Designing a minibinder against a Methanobrevibacter DUF4325 protein

How does a small helical protein hold on to a surface where greasy side chains are interspersed with charges of both signs? It has to cover the hydrophobic groups without stranding a charge away from water, and any charge it offers to one residue may repel the next. That is the problem posed by our target, a DUF4325 domain-containing protein from Methanobrevibacter.

Here is the target sequence, which may be a single domain of the protein: MSEIEVFLKKEIGTDLGSRQKIEKLFKNIDKTVSKVIMNFEGVEFMGRSFAQEYLNRKHIAPFEVIEKNMPEDIEKMFKIILELNNKL

And here is the starting minibinder, 70 residues long: MEPLTKEETLEFLEKMEEEIKLVAKELGLPYAKVSIEEIVEQFMQTGGKTEEDVLSVMVDFIWRKRKRLL

Co-folded model of the target and the binder:
């Protein structure tokens, strides 16, 4: 049973735009991990396609995913995605 | 599958007026400052093909525009 912390700025960058990069990041996490802390410190942008893939991967992950240090505008992007998904 | 044309992209975005207003409101950009033409042009410069890709370009464009005004 283990917990890891992932710093998205370090692993990806300040601009989270690549769906493929977040897909790969989730796939590379050992399935025996029980909890992953996704640390958003220093993230300046998150694209819609990245956010959608992140949420999809979080939903199916075999571990608990906890977000930390999310800037307000990143939180707003997740809110927008959820609201658009409800309308469409 | 062929990518959406410029005309098809414009038509799609015209149908999405309420969704665009929602995004602009949540991101703090007055709707009067949202340029559909600029969004279409941005989409045509990407490798995007689908209505889903147009939505991604629209949301990302509005966010980047608001951020530049701050």
């Amino acid at each position: 049973m283990s917990e890891i912390e992932v710093f998205l700025k370090k692993e990806i960058g300040t601009d989270l735009g690549s769906r493929q990069k977040i897909e790969k990041l989730f796939k590379n996490i050992d399935k025996t991990v029980s909890k992953v802390i996704m640390n958003f410190e220093g993230v300046e942008f998150m694209g819609r396609s990245f956010a959608q893939e992140y949420l999809n991967r979080k939903h199916i992950a075999p571990f608990e995913v906890i977000e930390k240090n999310m800037p307000e505008d990143i939180e707003k992007m997740f809110k927008i995605i959820l609201e658009l998904n409800n309308k469409l | 599958m062929e990518p959406l044309t410029k005309e098809e992209t414009l038509e799609f975005l015209e149908k999405m007026e309420e969704e665009i207003k929602l995004v602009a409101k949540e991101l703090g950009l007055p709707y009067a400052k949202v340029s559909i033409e600029e969004i279409v042009e941005q989409f045509m410069q990407t490798g995007g093909k689908t209505e889903e890709d147009v939505l991604s370009v629209m949301v990302d464009f509005i966010w980047r525009k608001r951020k530049r005004l701050l």

All the structures and binding effects we discuss are model predictions, and experiments might show something different.

On the target, loop residues Phe45 and Gly47 lie beside Arg48, while a helical stretch presents Met77, Ile80 and Leu84 among Asp73, Lys76, Lys79, Glu83 and Lys87. The binder lays its first helix along the target's Ile80 and Leu84, and its third across Phe45, Arg48 and Met77. Each candidate is made from, and compared with, the best design so far, which we call the reference. Its edits carry forward only if it becomes the new reference.

1. We begin with E26D and D60H, which together give a predicted loss. In the reference, the binder's Glu26, on the first helix, pairs with target Lys79 and touches Ile80, though it lies near the like charge of Glu83. The binder's Asp60, on the third helix, rests against target Phe45 and Gly47 and hydrogen-bonds to the backbone of Arg48. The candidate has no reliable bound structure, so we cannot say which change does the harm.

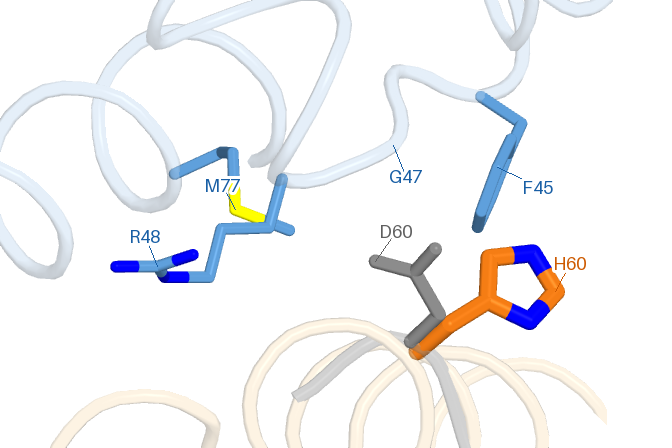
D60H, with the variant laid onto the earlier design's pose, shows the old side chain in gray, the new one in orange, and target Phe45, Gly47, Arg48 and Met77 in blue. Only one of the repeated predictions is pictured each time, with dashes for its possible hydrogen bonds; only those that persist from model to model count as bonds in the text.

2. With E26R alone, predicted affinity is higher. The binder gives up its salt bridge to target Lys79, keeps its contact with Ile80, and now lies against Glu83 and pairs with it. The likely benefit is relief of the repulsion between two acids, perhaps helped by the new charge pair. This candidate becomes the reference.

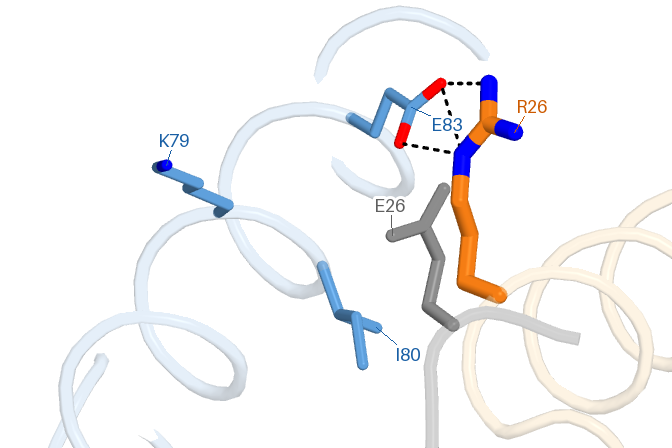
E26R is shown beside target Lys79, Ile80 and Glu83.

3. D60V with K67Y is predicted to be very damaging. Valine cannot accept the hydrogen bond that binder Asp60 takes from the target's Arg48 backbone, and tyrosine lacks the charge with which Lys67, further along the binder's third helix, pairs with target Asp73. Either loss could matter, but the candidate cannot be placed on the target with confidence.

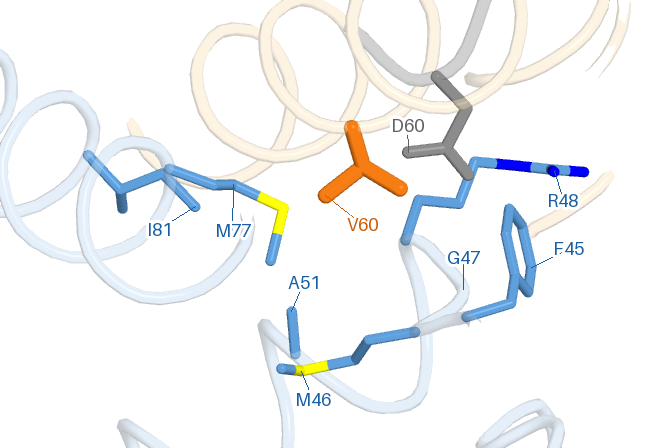
D60V appears with nearby target residues, including Phe45, Gly47, Arg48 and Met77.

4. R26L with S56D is disfavored by the calculation. The binder's Leu26 still touches target Ile80 but lets go of Glu83. On the binder's third helix, Ser56 had hydrogen-bonded to target Arg48; aspartate makes a salt bridge there instead and touches target Ser49. A new salt bridge is evidently no guarantee of a gain, perhaps because a carboxylate is costly to take out of water, although we cannot separate the two edits.

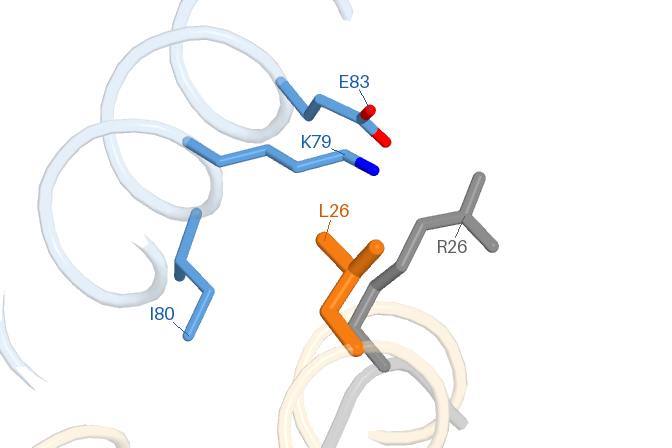
R26L is drawn with target Lys79, Ile80 and Glu83.

5. D60L with W63Y brings a large predicted loss. In the reference, the binder's Trp63 spans target Phe45, Asp73 and Met77, one helical turn from binder Asp60. These edits shrink the aromatic ring and remove the aspartate's hydrogen bond, plausibly disturbing adjacent parts of one patch. No trustworthy complex emerges to test that reading.

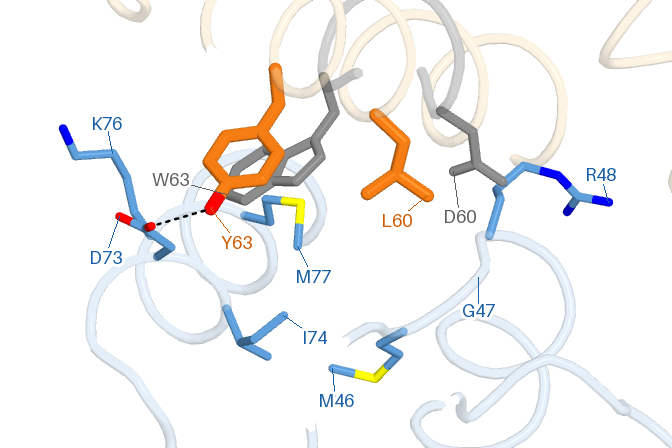
W63Y and D60L are seen among target residues including Gly47, Arg48, Asp73 and Met77.

6. With E18D and L70Q, the modelled interaction gets stronger. On the binder's first helix, Glu18 had formed a salt bridge with target Lys87, which the shorter aspartate hardly reaches. Position 70, at the binder's tail, has no lasting target contact as either leucine or glutamine. The contacts do not explain this gain. Both edits pass into the new reference.

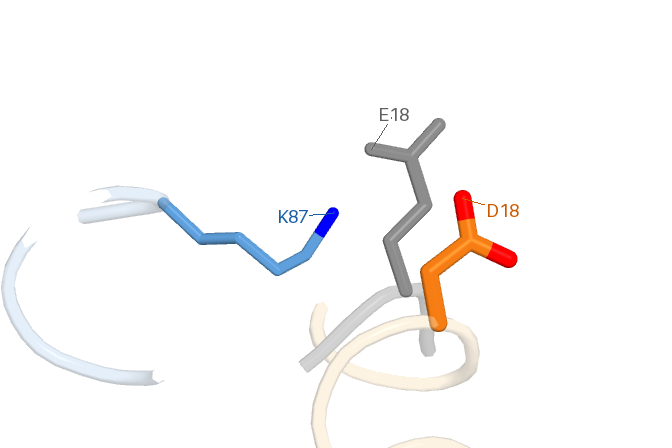
E18D is shown with target Lys87.

7. For V23M with E52Y, predicted affinity is much lower. The binder's Val23, on the first helix, sits against target Ile80, while its Glu52, on the third, holds target Arg48 through a salt bridge and a backbone hydrogen bond. Methionine may crowd the first site, and tyrosine removes the charge from the second. Without a dependable structure, both explanations remain inferences.

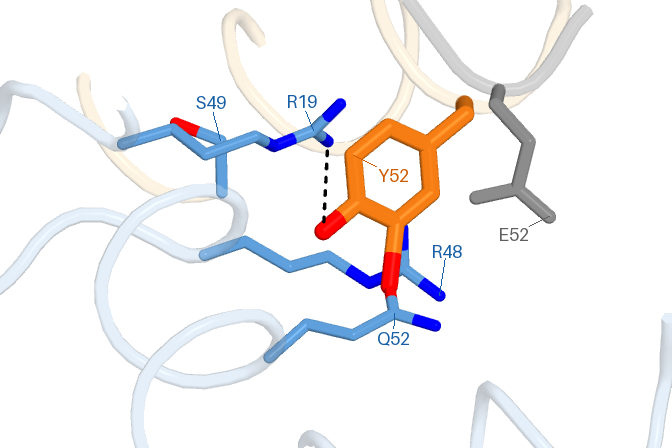
E52Y appears with target Arg19, Arg48, Ser49 and Gln52.

8. E19L with L27M is strongly disfavored by the calculation. Both positions are on the binder's first helix, where Glu19 lies along target Leu84, Lys87 and Leu88, and binder Leu27 meets target Ile80. Hydrophobic replacements look reasonable beside such neighbors, yet no convincing binding mode is found. The old contacts offer no clear reason why.

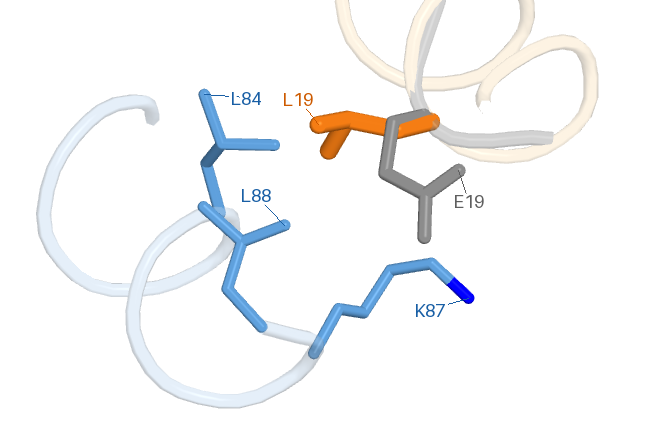
E19L is laid onto the earlier design's pose, beside target Leu84, Lys87 and Leu88.

9. S56W with W63I makes the modelled interaction much weaker. The binder's small Ser56 fits against target Arg48 and hydrogen-bonds to it, so a tryptophan may well lack room. Isoleucine, branched close to the backbone, would also reshape the surface that binder Trp63 offers to target Phe45, Asp73 and Met77. The candidate's placement is too uncertain to distinguish these effects.

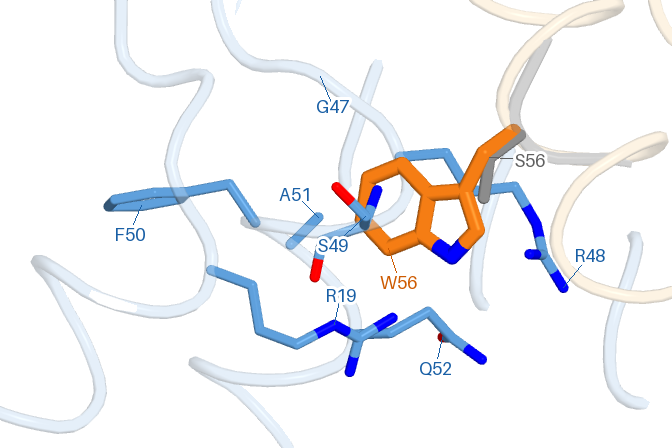
S56W is laid onto the earlier design's pose, among target residues including Gly47, Arg48 and Ser49.

10. R26L with W63M yields a large predicted gain. The binder's Leu26 lies against target Ile80 and Glu83, with no salt bridge. Its Met63 keeps target Phe45 and Met77 and exchanges Asp73 for Lys76. Contacts also appear elsewhere: binder Val23 reaches target Leu84, binder Arg64 pairs with target Asp15, and binder Lys67 hydrogen-bonds to the backbone of target Glu44. Perhaps replacing a rigid ring with a slimmer chain lets both helices settle better. Notice that R26L was also in the disfavored fourth candidate, so the credit belongs to this pair, and the pair enters the reference.

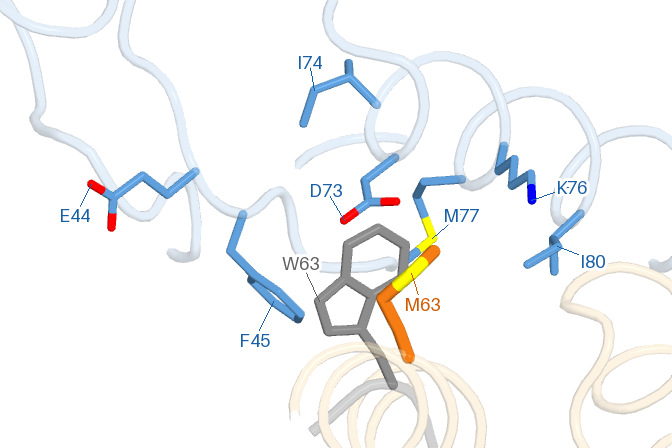
W63M is shown among target residues including Phe45, Asp73, Lys76 and Met77.

11. V23W on its own is predicted to be highly damaging. The tryptophan keeps valine's contacts with target Ile80 and Leu84 and even adds Met77. But binder Glu19 loses its packing against target Lys87 and Leu88, and binder Leu26 comes away from target Glu83. The large ring seems to act as a wedge, gaining contact locally at the expense of its neighbors on the helix.

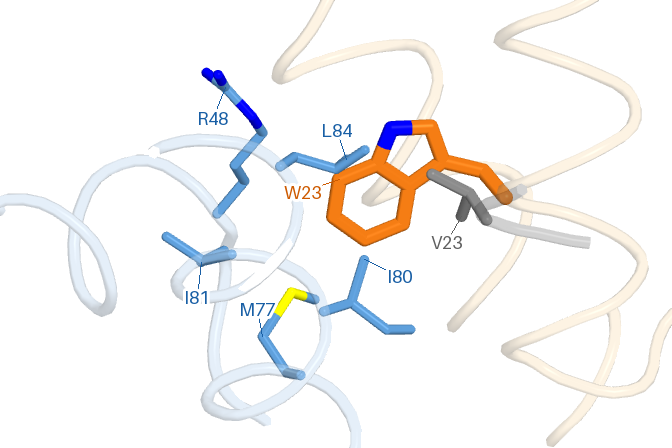
V23W is drawn with target Arg48, Met77, Ile80, Ile81 and Leu84.

12. E52Y with K67R produces a large predicted loss. The binder's Tyr52 touches target Arg48 but cannot replace the salt bridge. Its Arg67 rests on target Phe45, giving up lysine's links to target Asp73 and the Glu44 backbone. Binder Arg64 also parts from target Asp15, while binder Leu26 picks up target Lys79. Trading several polar links for simple packing probably explains the loss, though neither edit is isolated.

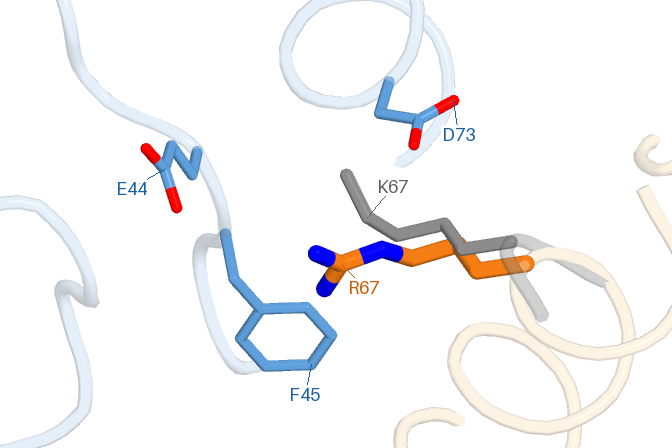
K67R appears beside target Glu44, Phe45 and Asp73.

13. With V59Y and R64K, predicted affinity is far lower. The binder's Val59 occupies a central spot on the third helix, against target Arg48, Met77 and Ile80, where tyrosine may be too large. Lysine keeps the charge of binder Arg64 but lacks its flat guanidinium group, which could matter beside target Phe45 and Asp15. We have no reliable complex in which to check either idea.

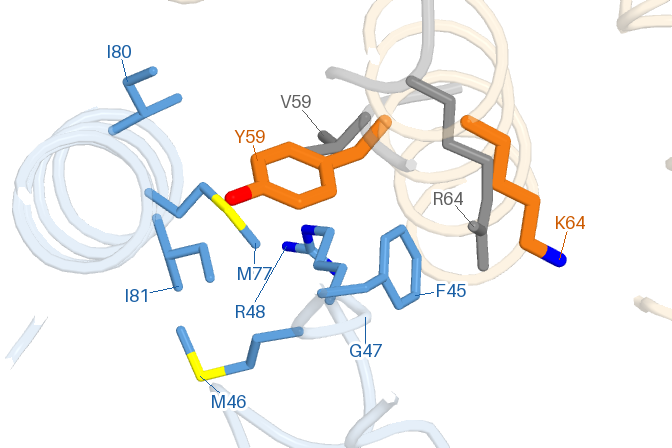
V59Y and R64K are seen with target residues including Phe45, Arg48, Met77 and Ile80.

14. L22E with S56D is heavily disfavored by the calculation. Leu22, on the binder's first helix, leans on target Glu83, so a glutamate there would probably set acid against acid. Aspartate again displaces the binder's Ser56 from its hydrogen bond with target Arg48. This time the bound arrangement is unresolved, and the blame cannot be divided.

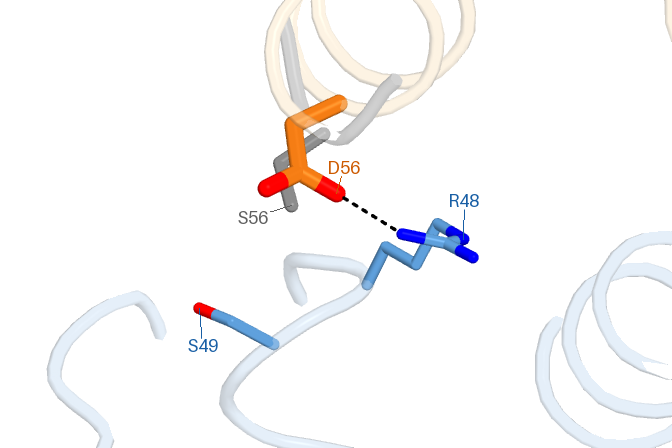
S56D is shown with target Arg48 and Ser49.

15. The single edit L55S leaves the modelled interaction much weaker. Leu55, on the binder's third helix, presses against target Arg48, whereas serine only grazes it. Remember that arginine has a hydrocarbon stem as well as a charged tip, and leucine may help to cover it. Serine is also a poorer helix former, so the binder's own fold may suffer.

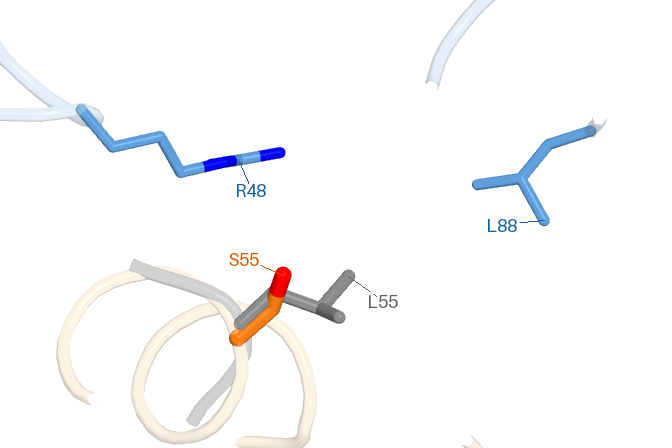
L55S is drawn with target Arg48 and Leu88.

16. M63L with R66W is predicted to be advantageous. The binder's Leu63 retains target Phe45 and Met77 but no longer reaches Lys76. One turn along, binder Arg66 had paired with target Asp73 while sitting near the positive Lys76; tryptophan now spreads across target Glu72, Asp73 and Lys76. We may infer that broad, neutral packing with one less repulsion outweighs the lost salt bridge, though leucine may contribute too. The reference takes on both edits.

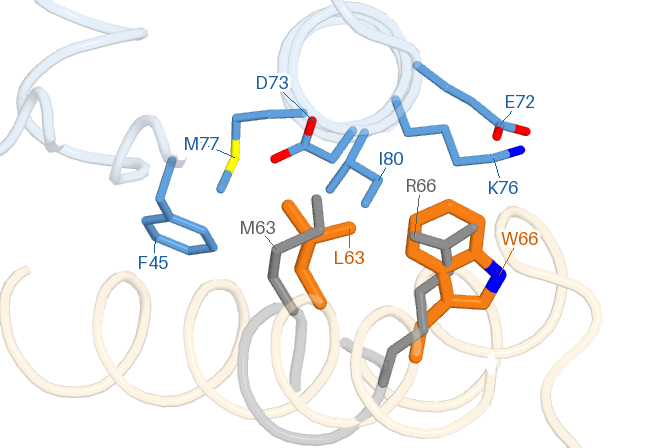
M63L and R66W appear with target Phe45, Glu72, Asp73, Lys76, Met77 and Ile80.

17. L26M with W66E gives a large predicted loss. The binder's Met26 keeps target Ile80 and Glu83 and adds Lys79, but its Glu66 makes no persistent contact, possibly because target Glu72 and Asp73 repel it. Binder Val59 loses target Met77 and Ile80, and binder Glu19 loses its salt bridge to target Lys87. New contacts from binder Leu22 to target Lys87 and from binder Lys67 to target Glu44 apparently fail to compensate.

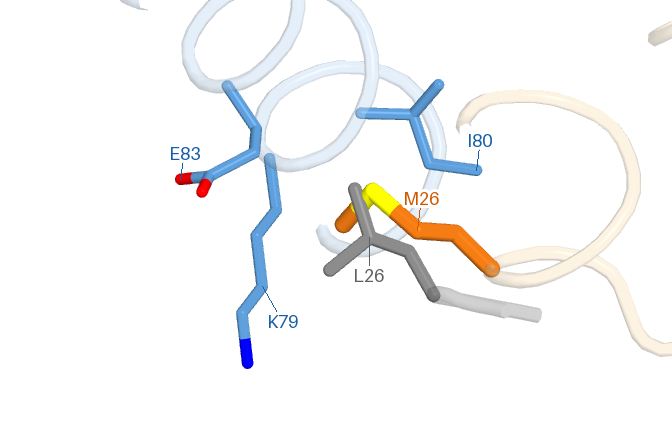
L26M is shown beside target Lys79, Ile80 and Glu83.

18. L22S with R64P is predicted to be severely damaging. Serine removes most of the side chain that binder Leu22 sets against target Glu83. Proline replaces the binder arginine that covers target Phe45 and, having no backbone amide hydrogen, may distort the third helix. That is chemical reasoning only, since the calculation settles on no credible complex.

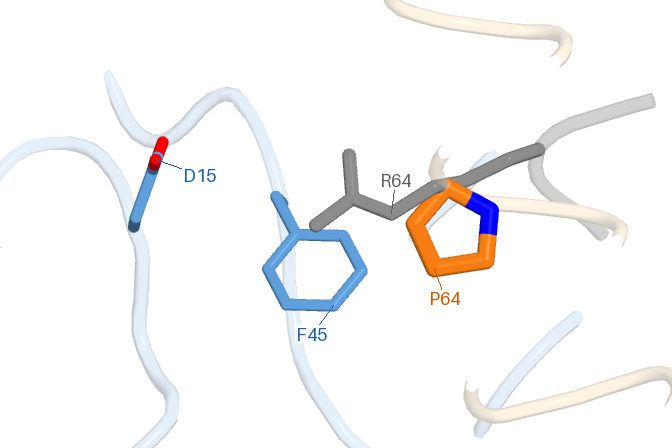
R64P is drawn with target Asp15 and Phe45.

19. E19Q is predicted to be tolerated, with essentially no change. The binder's Gln19 keeps its contact with target Leu84 but loses Leu88 and Lys87, salt bridge included. That charge pair seems to contribute little overall, perhaps because water competes well for both partners. The reference keeps its glutamate.

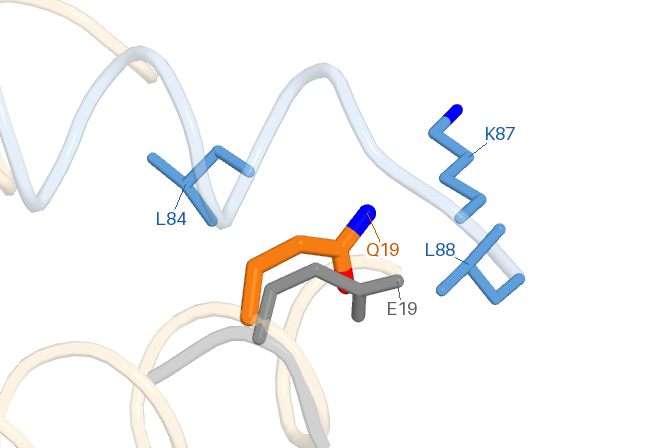
E19Q appears with target Leu84, Lys87 and Leu88.

The best design of the series is therefore candidate 16, whose predicted affinity is much higher than that of the start and whose interface is modelled with confidence. Its net edits are E18D, E26L, W63L, R66W and L70Q.

Here is its sequence: MEPLTKEETLEFLEKMEDEIKLVAKLLGLPYAKVSIEEIVEQFMQTGGKTEEDVLSVMVDFILRKWKRLQ

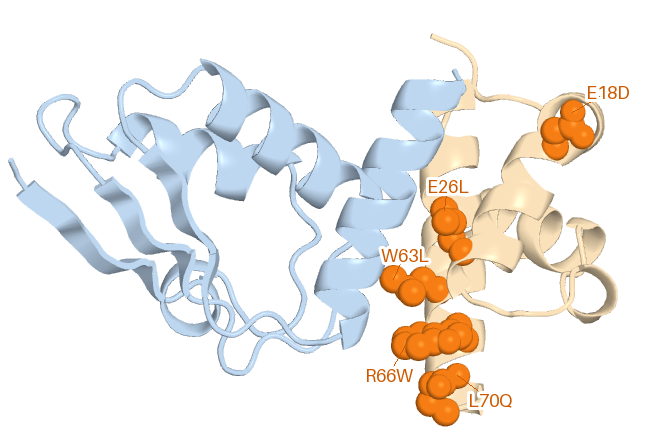
The whole final complex shows the target in pale blue and the binder in pale orange, with side chains that differ from the start as orange spheres.

So what does this target want from a binder? On the binder's first helix, the predictions favor moderately sized aliphatic side chains: Leu22, Val23, Leu26 and Leu27 together cover the target's Ile80, Glu83 and Leu84. Binder position 19 touches target Leu84 and accepts either an acid or an amide.

On the third helix, they favor surrounding target Arg48 with an acid at binder position 52, a leucine at 55, a small hydrogen-bonding residue at 56, a compact hydrophobe at 59 and an aspartate at 60 to meet its backbone. Of these, only Leu55 is tested alone. Further along, they favor an aliphatic residue at binder position 63 against target Phe45 and Met77, and a broad aromatic at 66 over target Glu72, Asp73 and Lys76. The binder's Arg64 and Lys67 complete the cover of target Phe45, with the lysine also linking to target Asp73 and Glu44.

The predictions argue most directly against a bulky ring at binder position 23 and a small polar residue at 55. Paired edits also caution against bulk at 56 or 59, replacing Glu52 or Asp60, and proline within the third helix. Finally, they favor keeping binder acids away from the target's Glu83, Glu72 and Asp73, and judging each salt bridge by the charges and packing around it.